The target is a phage tail assembly protein from Nostocales, possibly just one domain of it: MSYREFSFILPKGLIDSNDEIHRYGKMRSTTGKDEIIIQQDVQVQKFAEYGVLVTLSRVITELGHLSQITPKLLEQLFLVDLVYLQELYDQINQPITGGWLSEGEC

The starting binder is an antibody Fv, its residues numbered sequentially along each chain and, unlike the target's, marked HC (heavy) or LC (light): VH: EVQLVESGAEVKKPGSSVKVSCKASGYTFSDAAIHWVRQAPGQGLEWMGGILPLFDITYYAQKFQGRVTITADESTSTAYMELSSLRSEDTAVYYCARALLDNPLGMDVWGQGTTVTVSS VL: QSALTQPASVSGSLGQSVTISCTGTSSDDKGLLGVSWYQQHPGKAPNLMIYESNRASGVSNRFSGSKSGNTASLTISGLQAEDEADYYCSSFDDNTNLVFGGGTKLTVL

The predicted pose of the binder on its target:
């Protein structure tokens, strides 16, 4: 299985149950398989808004020294970190033609 | 060609401030981080801080917290680093460096360096 | 203070291999995060050689990076005269952000 990973640094960091802060991480692009699995998730079917956490838990491949990344763990994210991750996710999954080729290039 | 061009050399007195500019070209300014790294004569590299213009996020090394201010002007594709309360040990070459968002810690393009000399 | 320790110098003969180490301080045996390696010739800005396990664009396959726990290594095979330079590792620390190692002077004999 081959995919490109994107490194990131959380502005504040996720605080785990041992009060340790985790800020450096990696995220991969979403696949069609991820979308199918997320939509079939029982918690997502109950709360569509939970889909963000399930999505991030699947595509975040590394976060600090955490051994496992689950939607429950990601509930602990500060809002600024969650917003940052959503923006990064959108950037990673946009088509290359998604808007920064200048109209003025000749 | 991706380029970072820094402002010219500065000679400063202790207690004053210096502001170094870093003009970026050849890429979309907000697609990357800009880091500031200094190197005192005969010494190693020292990270001072960085900015992610796309997210409006700035990070500082603890050593410089309170003395350094890093900003960016997206309309001119220019980053700035201002270091205040200068001391003789702040004499160094100050580099700006770009890091793409897919590896914001990998500084793949560097400015030519700005020499700042602090002397009485 | 820097949390990354590098040897002050290493040397090797033309055509041989050398390895430069970069070791972090960790109370709980935590691994290094976000390791990168830079080459610097006298009077010039640093050049990115390795980020994580990847070579930067245009960097010879003679350069490779690896990491095991709290130690990262840069290996240069087939040493050439132009490899003589200072080499710096960097790593991210959740408490102090980015840090550089103290640097290693490579001498090619």
């Amino acid at each position: 299985m081959s995919y490109r990973e994107f490194s990131f640094i959380l502005p504040k960091g996720l605080i785990d149950s041992n009060d340790e802060i985790h800020r450096y991480g990696k995220m991969r692009s979403t696949t069609g398989k991820d979308e199918i699995i997320i939509q079939q998730d029982v918690q997502v079917q109950k709360f569509a808004e939970y889909g963000v956490l399930v999505t991030l838990s699947r595509v975040i491949t590394e976060l600090g020294h955490l051994s496992q990344i689950t939607p429950k763990l990601l509930e602990q994210l500060f809002l600024v970190d969650l917003v940052y991750l959503q923006e990064l996710y959108d950037q990673i999954n946009q088509p290359i033609t998604g808007g920064w080729l200048s109209e003025g290039e000749c | 060609e991706v380029q970072l061009v820094e402002s010219g050399a500065e000679v400063k007195k202790p207690g004053s401030s210096v502001k170094v500019s870093c003009k970026a070209s050849g890429y979309t300014f907000s697609d990357a981080a800009i880091h500031w790294v200094r190197q005192a004569p005969g010494q190693g590299l020292e990270w001072m801080g960085g900015i992610l213009p796309l997210f409006d996020i700035t990070y500082y090394a603890q050593k410089f917290q309170g003395r350094v201010t890093i900003t960016a002007d997206e309309s001119t594709s220019t980053a700035y680093m201002e270091l205040s309360s200068l001391r003789s040990e702040d004499t160094a070459v100050y580099y700006c460096a770009r890091a793409l968002l897919d590896n914001p810690l990998g500084m793949d393009v560097w400015g030519q360096g700005t020499t700042v000399t602090v002397s009485s | 203070q820097s949390a990354l320790t590098q040897p002050a110098s290493v040397s090797g003969s033309l055509g041989q291999s050398v390895t430069i180490s970069c070791t972090g301080t960790s109370s709980d045996d935590k691994g290094l995060l976000g390791v990168s390696w830079y080459q610097q010739h006298p009077g010039k800005a640093p050049n990115l050689m390795i980020y994580e396990s990847n070579r930067a664009s245009g960097v010879s396959n003679r350069f490779s990076g690896s990491k095991s726990g709290n130690t990262a290594s840069l290996t240069i095979s087939g040493l050439q005269a132009e490899d003589e330079a200072d080499y710096y590792c960097s790593s991210f620390d959740d408490n102090t952000n980015l840090v550089f190692g103290g640097g290693t002077k490579l001498t090619v004999l």

Every structure, gain, loss and tie described here is computed rather than measured.

HC Phe55, in CDR-H2, rests against the target's Tyr84. Is HC F55M predicted to be an improvement or a regression in binding? Neither: it performs on par, so the starting design remains the parent, the best design so far. Methionine still meets Tyr84, joined by HC Leu52, suggesting that a flexible hydrophobic side chain can stand in for the ring.

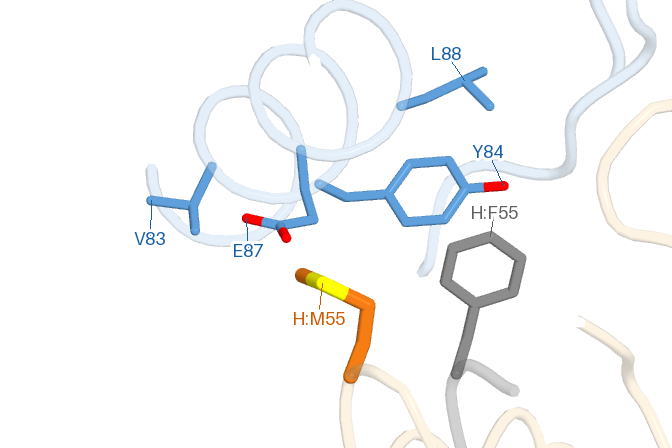
HC F55M near Tyr84 and Leu88, with the old side chain gray, the new one orange and target residues blue. Throughout, dashed lines are the polar contacts of just the one model drawn; the description keeps to bonds found in a majority of the models.

HC Leu101 grazes Ser7, while LC Glu52 forms a hydrogen bond with Tyr24 and a salt bridge with Lys26. Would HC L101R/LC E52Y bind better or worse than the parent? Far worse, by prediction, and the pair is dropped. The variant cannot be placed reliably on the target. Losing the salt bridge is a plausible cause, but this step cannot separate the replacements.

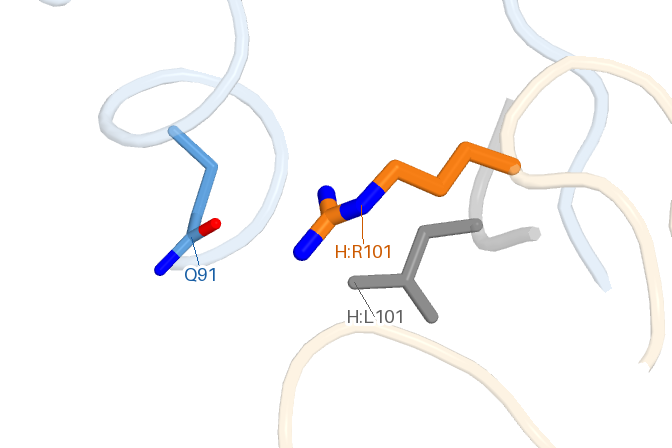
HC L101R near Gln91, with the variant laid onto the parent's pose.

HC Tyr59 lies against Pro11 and Arg23, and LC Gly34 just reaches Tyr24. What effect does HC Y59W/LC G34R have? A very unfavourable one: predicted binding suffers greatly, and the parent stays. With no dependable pose, contacts offer no explanation, though both replacements add bulk and might crowd the interface.

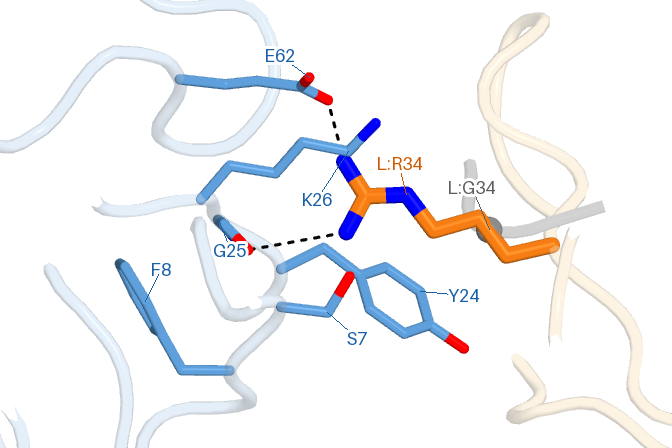
LC G34R near Ser7, Tyr24 and Lys26.

LC Phe92, in CDR-L3, contacts Ile9, Arg23 and Tyr24, while HC Leu101 only brushes Ser7. Does HC L101E/LC F92Q give the target a stronger partner? No, the model finds an equivalent one, which is not kept. The glutamate skims Phe6 and the glutamine retains only Tyr24. The binder shifts, and new packing from CDR-H2 onto Tyr84 and Leu88 may offset the losses.

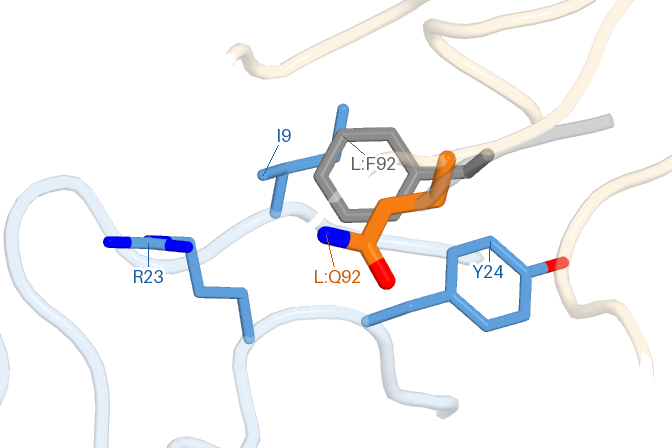
LC F92Q beside Ile9, Arg23 and Tyr24.

Consider again LC Glu52, the CDR-L2 partner of Tyr24 and Lys26. Is LC E52Y alone an advance or a setback? A large setback in predicted binding, so glutamate stays. Again no trustworthy pose emerges. Tyrosine is bigger and has no charge to pair with the lysine, which probably matters. This replacement could account for the second step's result without HC L101R.

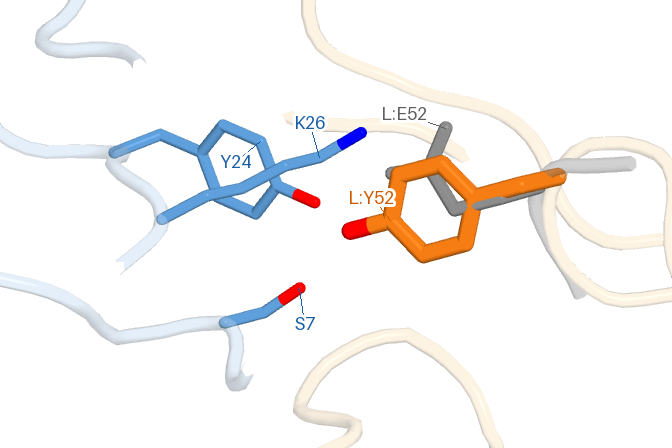
LC E52Y near Ser7, Tyr24 and Lys26, with the variant laid onto the parent's pose.

HC Tyr59 and LC Phe92 both lean on Arg23, among other neighbours. Would HC Y59P/LC F92Y bind more or less tightly? Less tightly, the calculation says, and neither is carried forward. The new tyrosine keeps the ring's contacts and hydrogen-bonds to Arg23, but proline makes no lasting contact and LC Asp94 loses part of its hold on His22 and Arg23. HC Asp31 also nears the like-charged Glu87. Any of these changes could outweigh the added bond.

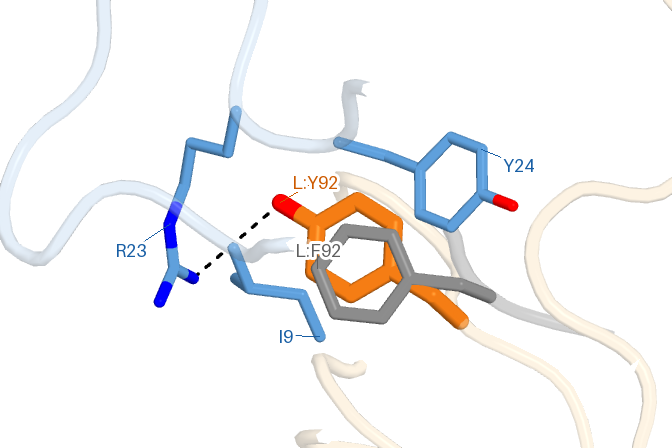
LC F92Y beside Ile9, Arg23 and Tyr24.

HC Leu105, in CDR-H3, sits against Ile9 and Tyr24. How does HC L105F affect binding? The predicted effect is neutral, and leucine is retained. Phenylalanine touches Ile9 but not Tyr24, HC Pro104 loses Ile9, and HC Phe55 gains Leu88. The larger side chain seems merely to redistribute the packing.

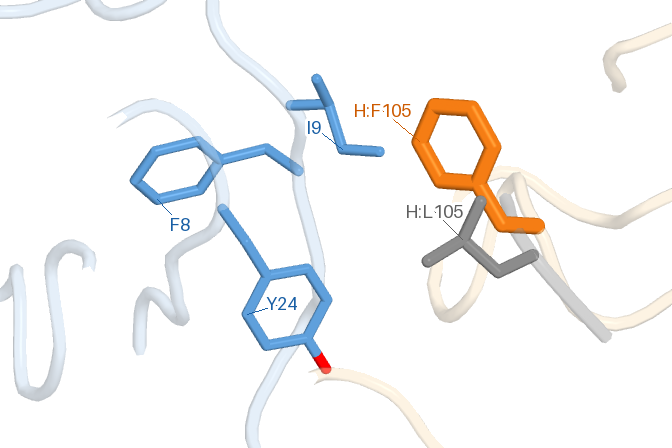
HC L105F near Phe8, Ile9 and Tyr24.

HC Asp102 touches Phe6 and shares a backbone-to-backbone hydrogen bond with Ser7. Does HC D102E make a stronger partner? Yes, it is predicted to, and it becomes the parent. Glutamate keeps Phe6 but gives up the backbone bond, while LC Glu52 now bonds to Ser7 and HC Ile57 reaches Val80. With the charge unchanged, the benefit may come from these adjustments elsewhere.

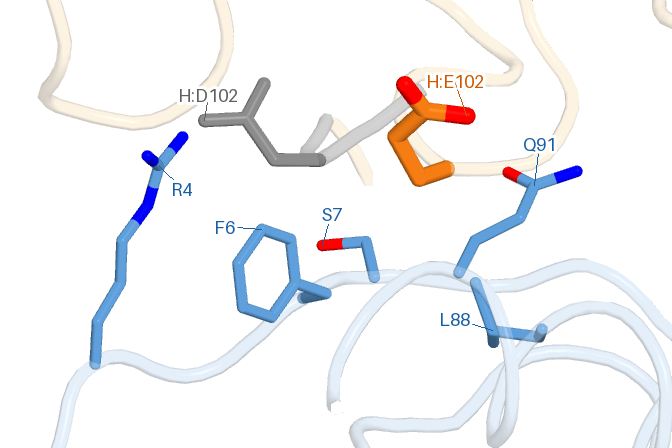
HC D102E near Arg4, Phe6 and Ser7.

HC Pro104 lies along the target strand formed by Ser7, Phe8 and Ile9. Is HC P104K an improvement or a regression? A regression in computed binding, so it is discarded. The binder moves, and lysine finds no stable contact. A long, charged side chain probably suits this largely nonpolar stretch poorly.

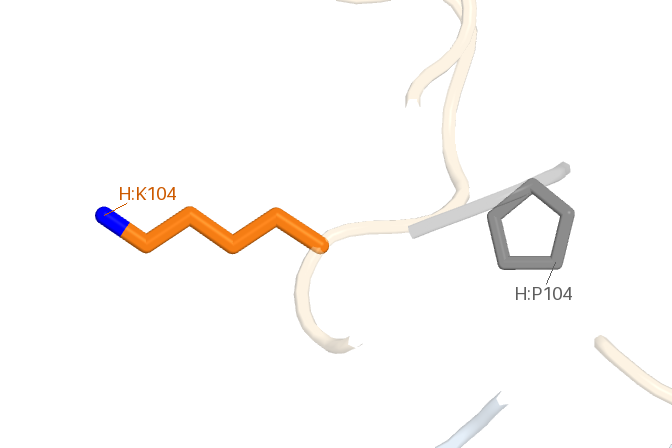
HC P104K, with the parent binder laid onto the variant's pose.

In the current parent, LC Lys30 of CDR-L1 rests on His65. Would LC K30Y bind better or worse? Worse, according to the model, and lysine stays. Tyrosine still meets His65, but HC Phe55 loses Pro11 and LC Phe92 loses Arg23. The local contact does not explain the result; those more distant losses or the missing positive charge might.

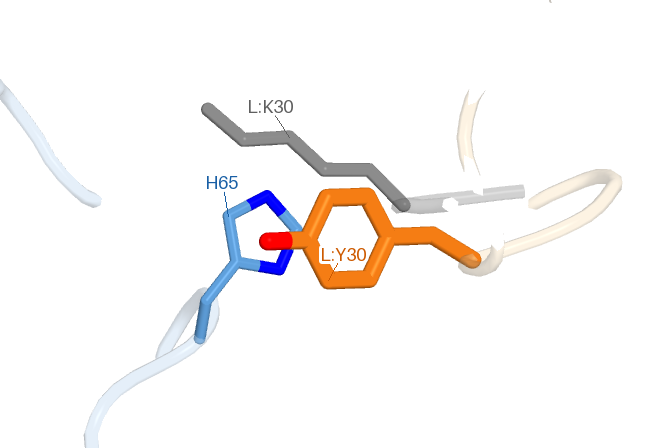
LC K30Y beside His65.

HC Glu102 touches Phe6, and HC Pro104 covers Ser7 through Ile9. What does HC E102D/P104I do to binding? The effect is favourable: predicted binding improves, and this becomes the parent. In a shifted pose, the restored aspartate keeps Phe6 and forms a salt bridge with Arg4. Isoleucine preserves the strand contacts and hydrogen-bonds to Ser7 through its backbone, while CDR-H2 gains contacts with Tyr84, Glu87 and Gln91. Unlike proline, isoleucine has a backbone NH to donate, and its branched, nonpolar side chain favours extended conformations, so it likely fits better alongside a strand.

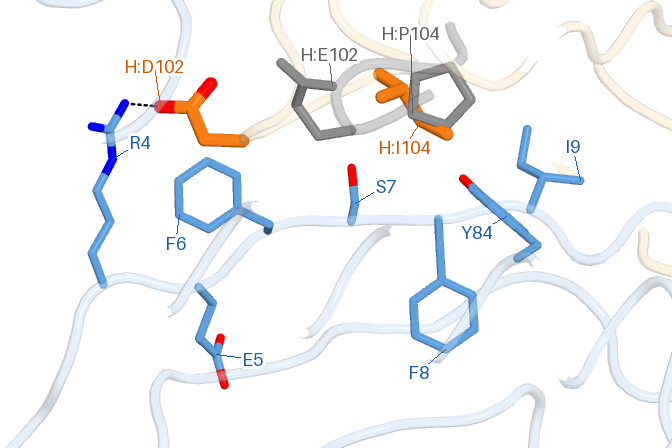
HC E102D/P104I beside Arg4, Phe6, Ser7, Phe8 and Ile9.

HC Tyr59 now lies against Ile9 and hydrogen-bonds to its backbone, while LC Leu33 touches Tyr24, Gly64 and His65. Does HC Y59D/LC L33T offer the target a stronger partner? No, a weaker one by prediction, and it is set aside. Aspartate gains a salt bridge with Arg23 but leaves Ile9, and threonine reaches only Tyr24. Hydrogen bonds from LC Gly31 to His65 and LC Asn97 to Arg23 also disappear. The new charge pair apparently cannot repay the combined losses.

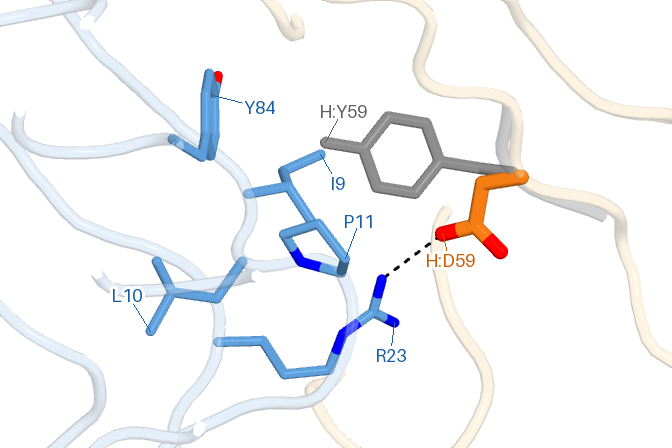
HC Y59D near Ile9, Pro11 and Arg23.

In this parent, the backbone of HC Leu101 hydrogen-bonds to that of Ser7. Is HC L101P a gain or a loss? Neither: modelled binding is on par, and the parent stands. Proline cannot donate such a bond and only brushes Phe6 and Trp100. However, HC Asp102 takes over the pairing with Ser7, which probably compensates.

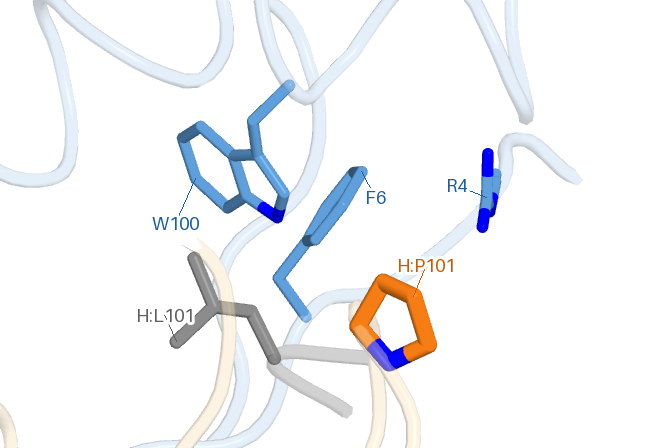
HC L101P near Arg4, Phe6 and Trp100.

Return to HC Tyr59, with its packing and hydrogen bond at Ile9. Would HC Y59P by itself bind better or worse? It is predicted to bind worse, so tyrosine remains. Proline touches Ile9 and Tyr84, and HC Tyr60 gains a backbone bond to Arg23, but the bond to Ile9 goes, as does the one between LC Glu52 and Tyr24. Tyrosine's reach and hydroxyl group appear useful here.

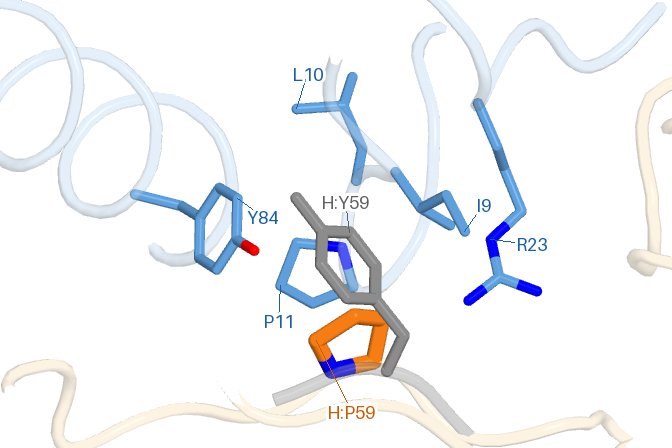
HC Y59P near Ile9, Arg23 and Tyr84, with the parent binder laid onto the variant's pose.

HC Leu101 pairs with Ser7, and LC Phe92 spans Ile9, Arg23 and Tyr24. What is the effect of HC L101V/LC F92P? Neutral: predicted binding is about the same, and the pair is not adopted. Valine settles against Phe6 and Trp100, with HC Asp102 again bonding to Ser7. Proline keeps only Tyr24, and LC Asp94 loses contacts with Ile21 and Arg23. Gains on one chain may balance losses on the other.

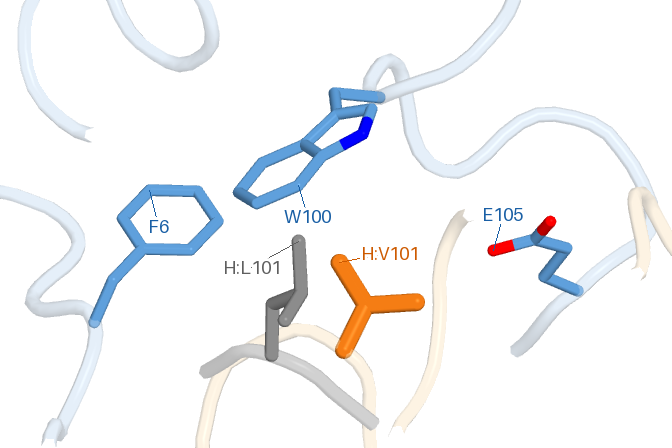
HC L101V near Phe6 and Trp100.

LC Asp94 runs along Ile21, His22 and Arg23, bonding to the backbone of Arg23 and Tyr24, and to Arg23 through its own backbone. Does LC D94V make a stronger partner? No, a computed equal, so the parent is unchanged. Valine still touches Ile21 and Arg23 and keeps the bond made by its own backbone. The carboxylate's bonds may add little once the cost of shedding water is paid.

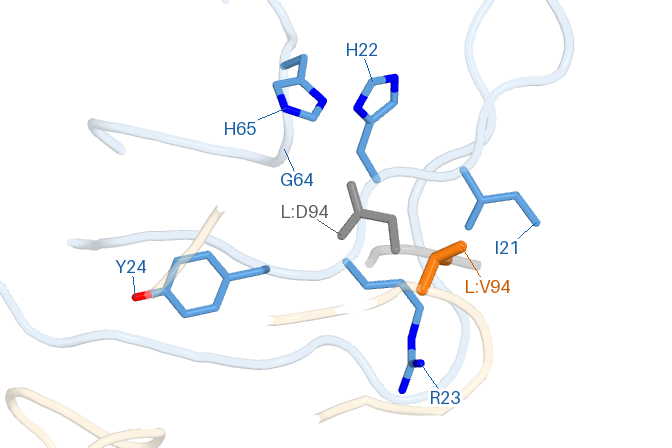
LC D94V beside Ile21, His22, Arg23 and Tyr24.

HC Phe55 now nestles against the helix residues Tyr84, Glu87, Leu88 and Gln91, while HC Asp102 touches Phe6 and pairs with Arg4. Is HC F55V/D102S an improvement or a regression? A large predicted regression, and it is rejected. The pose changes, valine meets Val80 and Val83 instead, and serine keeps only Phe6. HC Tyr59 loses its bond to Ile9, and HC Asp31 approaches Glu87. Giving up both the helix packing and the salt bridge is the likely cause, though their shares cannot be separated.

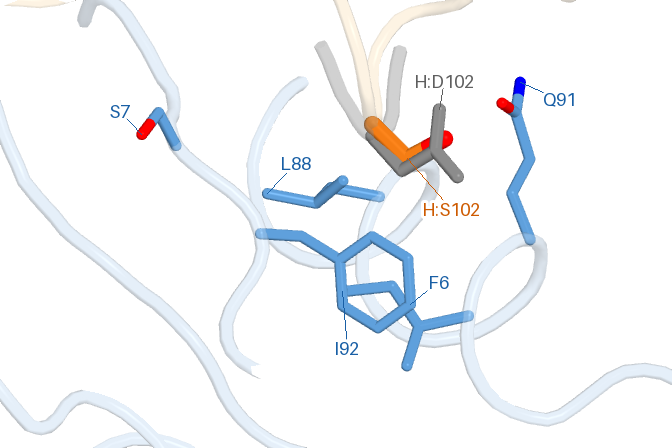
HC D102S near Phe6, Ser7 and Gln91, with the parent binder laid onto the variant's pose.

The best design overall is the one produced by HC E102D/P104I: VH: EVQLVESGAEVKKPGSSVKVSCKASGYTFSDAAIHWVRQAPGQGLEWMGGILPLFDITYYAQKFQGRVTITADESTSTAYMELSSLRSEDTAVYYCARALLDNILGMDVWGQGTTVTVSS VL: QSALTQPASVSGSLGQSVTISCTGTSSDDKGLLGVSWYQQHPGKAPNLMIYESNRASGVSNRFSGSKSGNTASLTISGLQAEDEADYYCSSFDDNTNLVFGGGTKLTVL

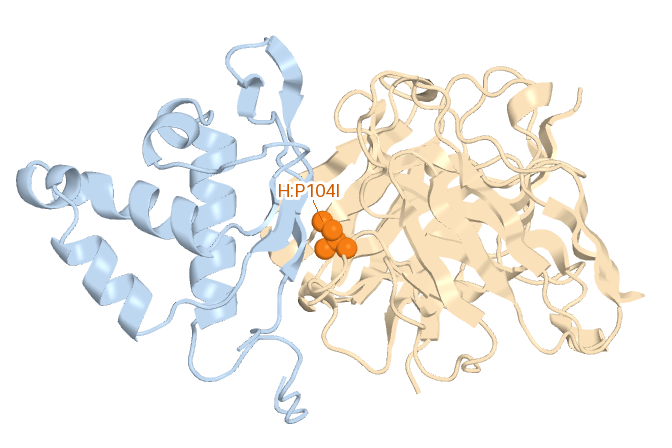
The whole final complex, with the target pale blue, the binder pale orange and the side chain that differs from the start as orange spheres.

Because HC position 102 returns to aspartate, this design differs from the start only by HC P104I. That replacement alone gives far better predicted binding than the start, with a confidently modelled interface.

The predictions favour a binder that lays CDR-H3 along the target's Phe6 to Ile9 strand. HC position 104 does best with isoleucine, which is nonpolar and leaves its backbone free to bond with Ser7. Beside it, the better designs have an acid at HC 102 and a hydrophobic residue at HC 105. CDR-H2 is best served by a sizeable nonpolar side chain at HC 55, facing the Tyr84 helix, and by tyrosine at HC 59. On the light chain, the predictions favour glutamate at LC 52, facing Tyr24 and Lys26, and lysine at LC 30, near His65 and Glu20. HC 101, LC 92 and LC 94 accept some quite different side chains without gain.

The predictions argue against lysine at HC 104, proline at HC 59, and tyrosine at LC 30 or especially LC 52. They also disfavour enlarging HC 59 and LC 34 together, shrinking HC 59 and LC 33 together, and trimming HC 55 while removing the charge at HC 102, although these warnings apply to the pairs rather than to either member alone.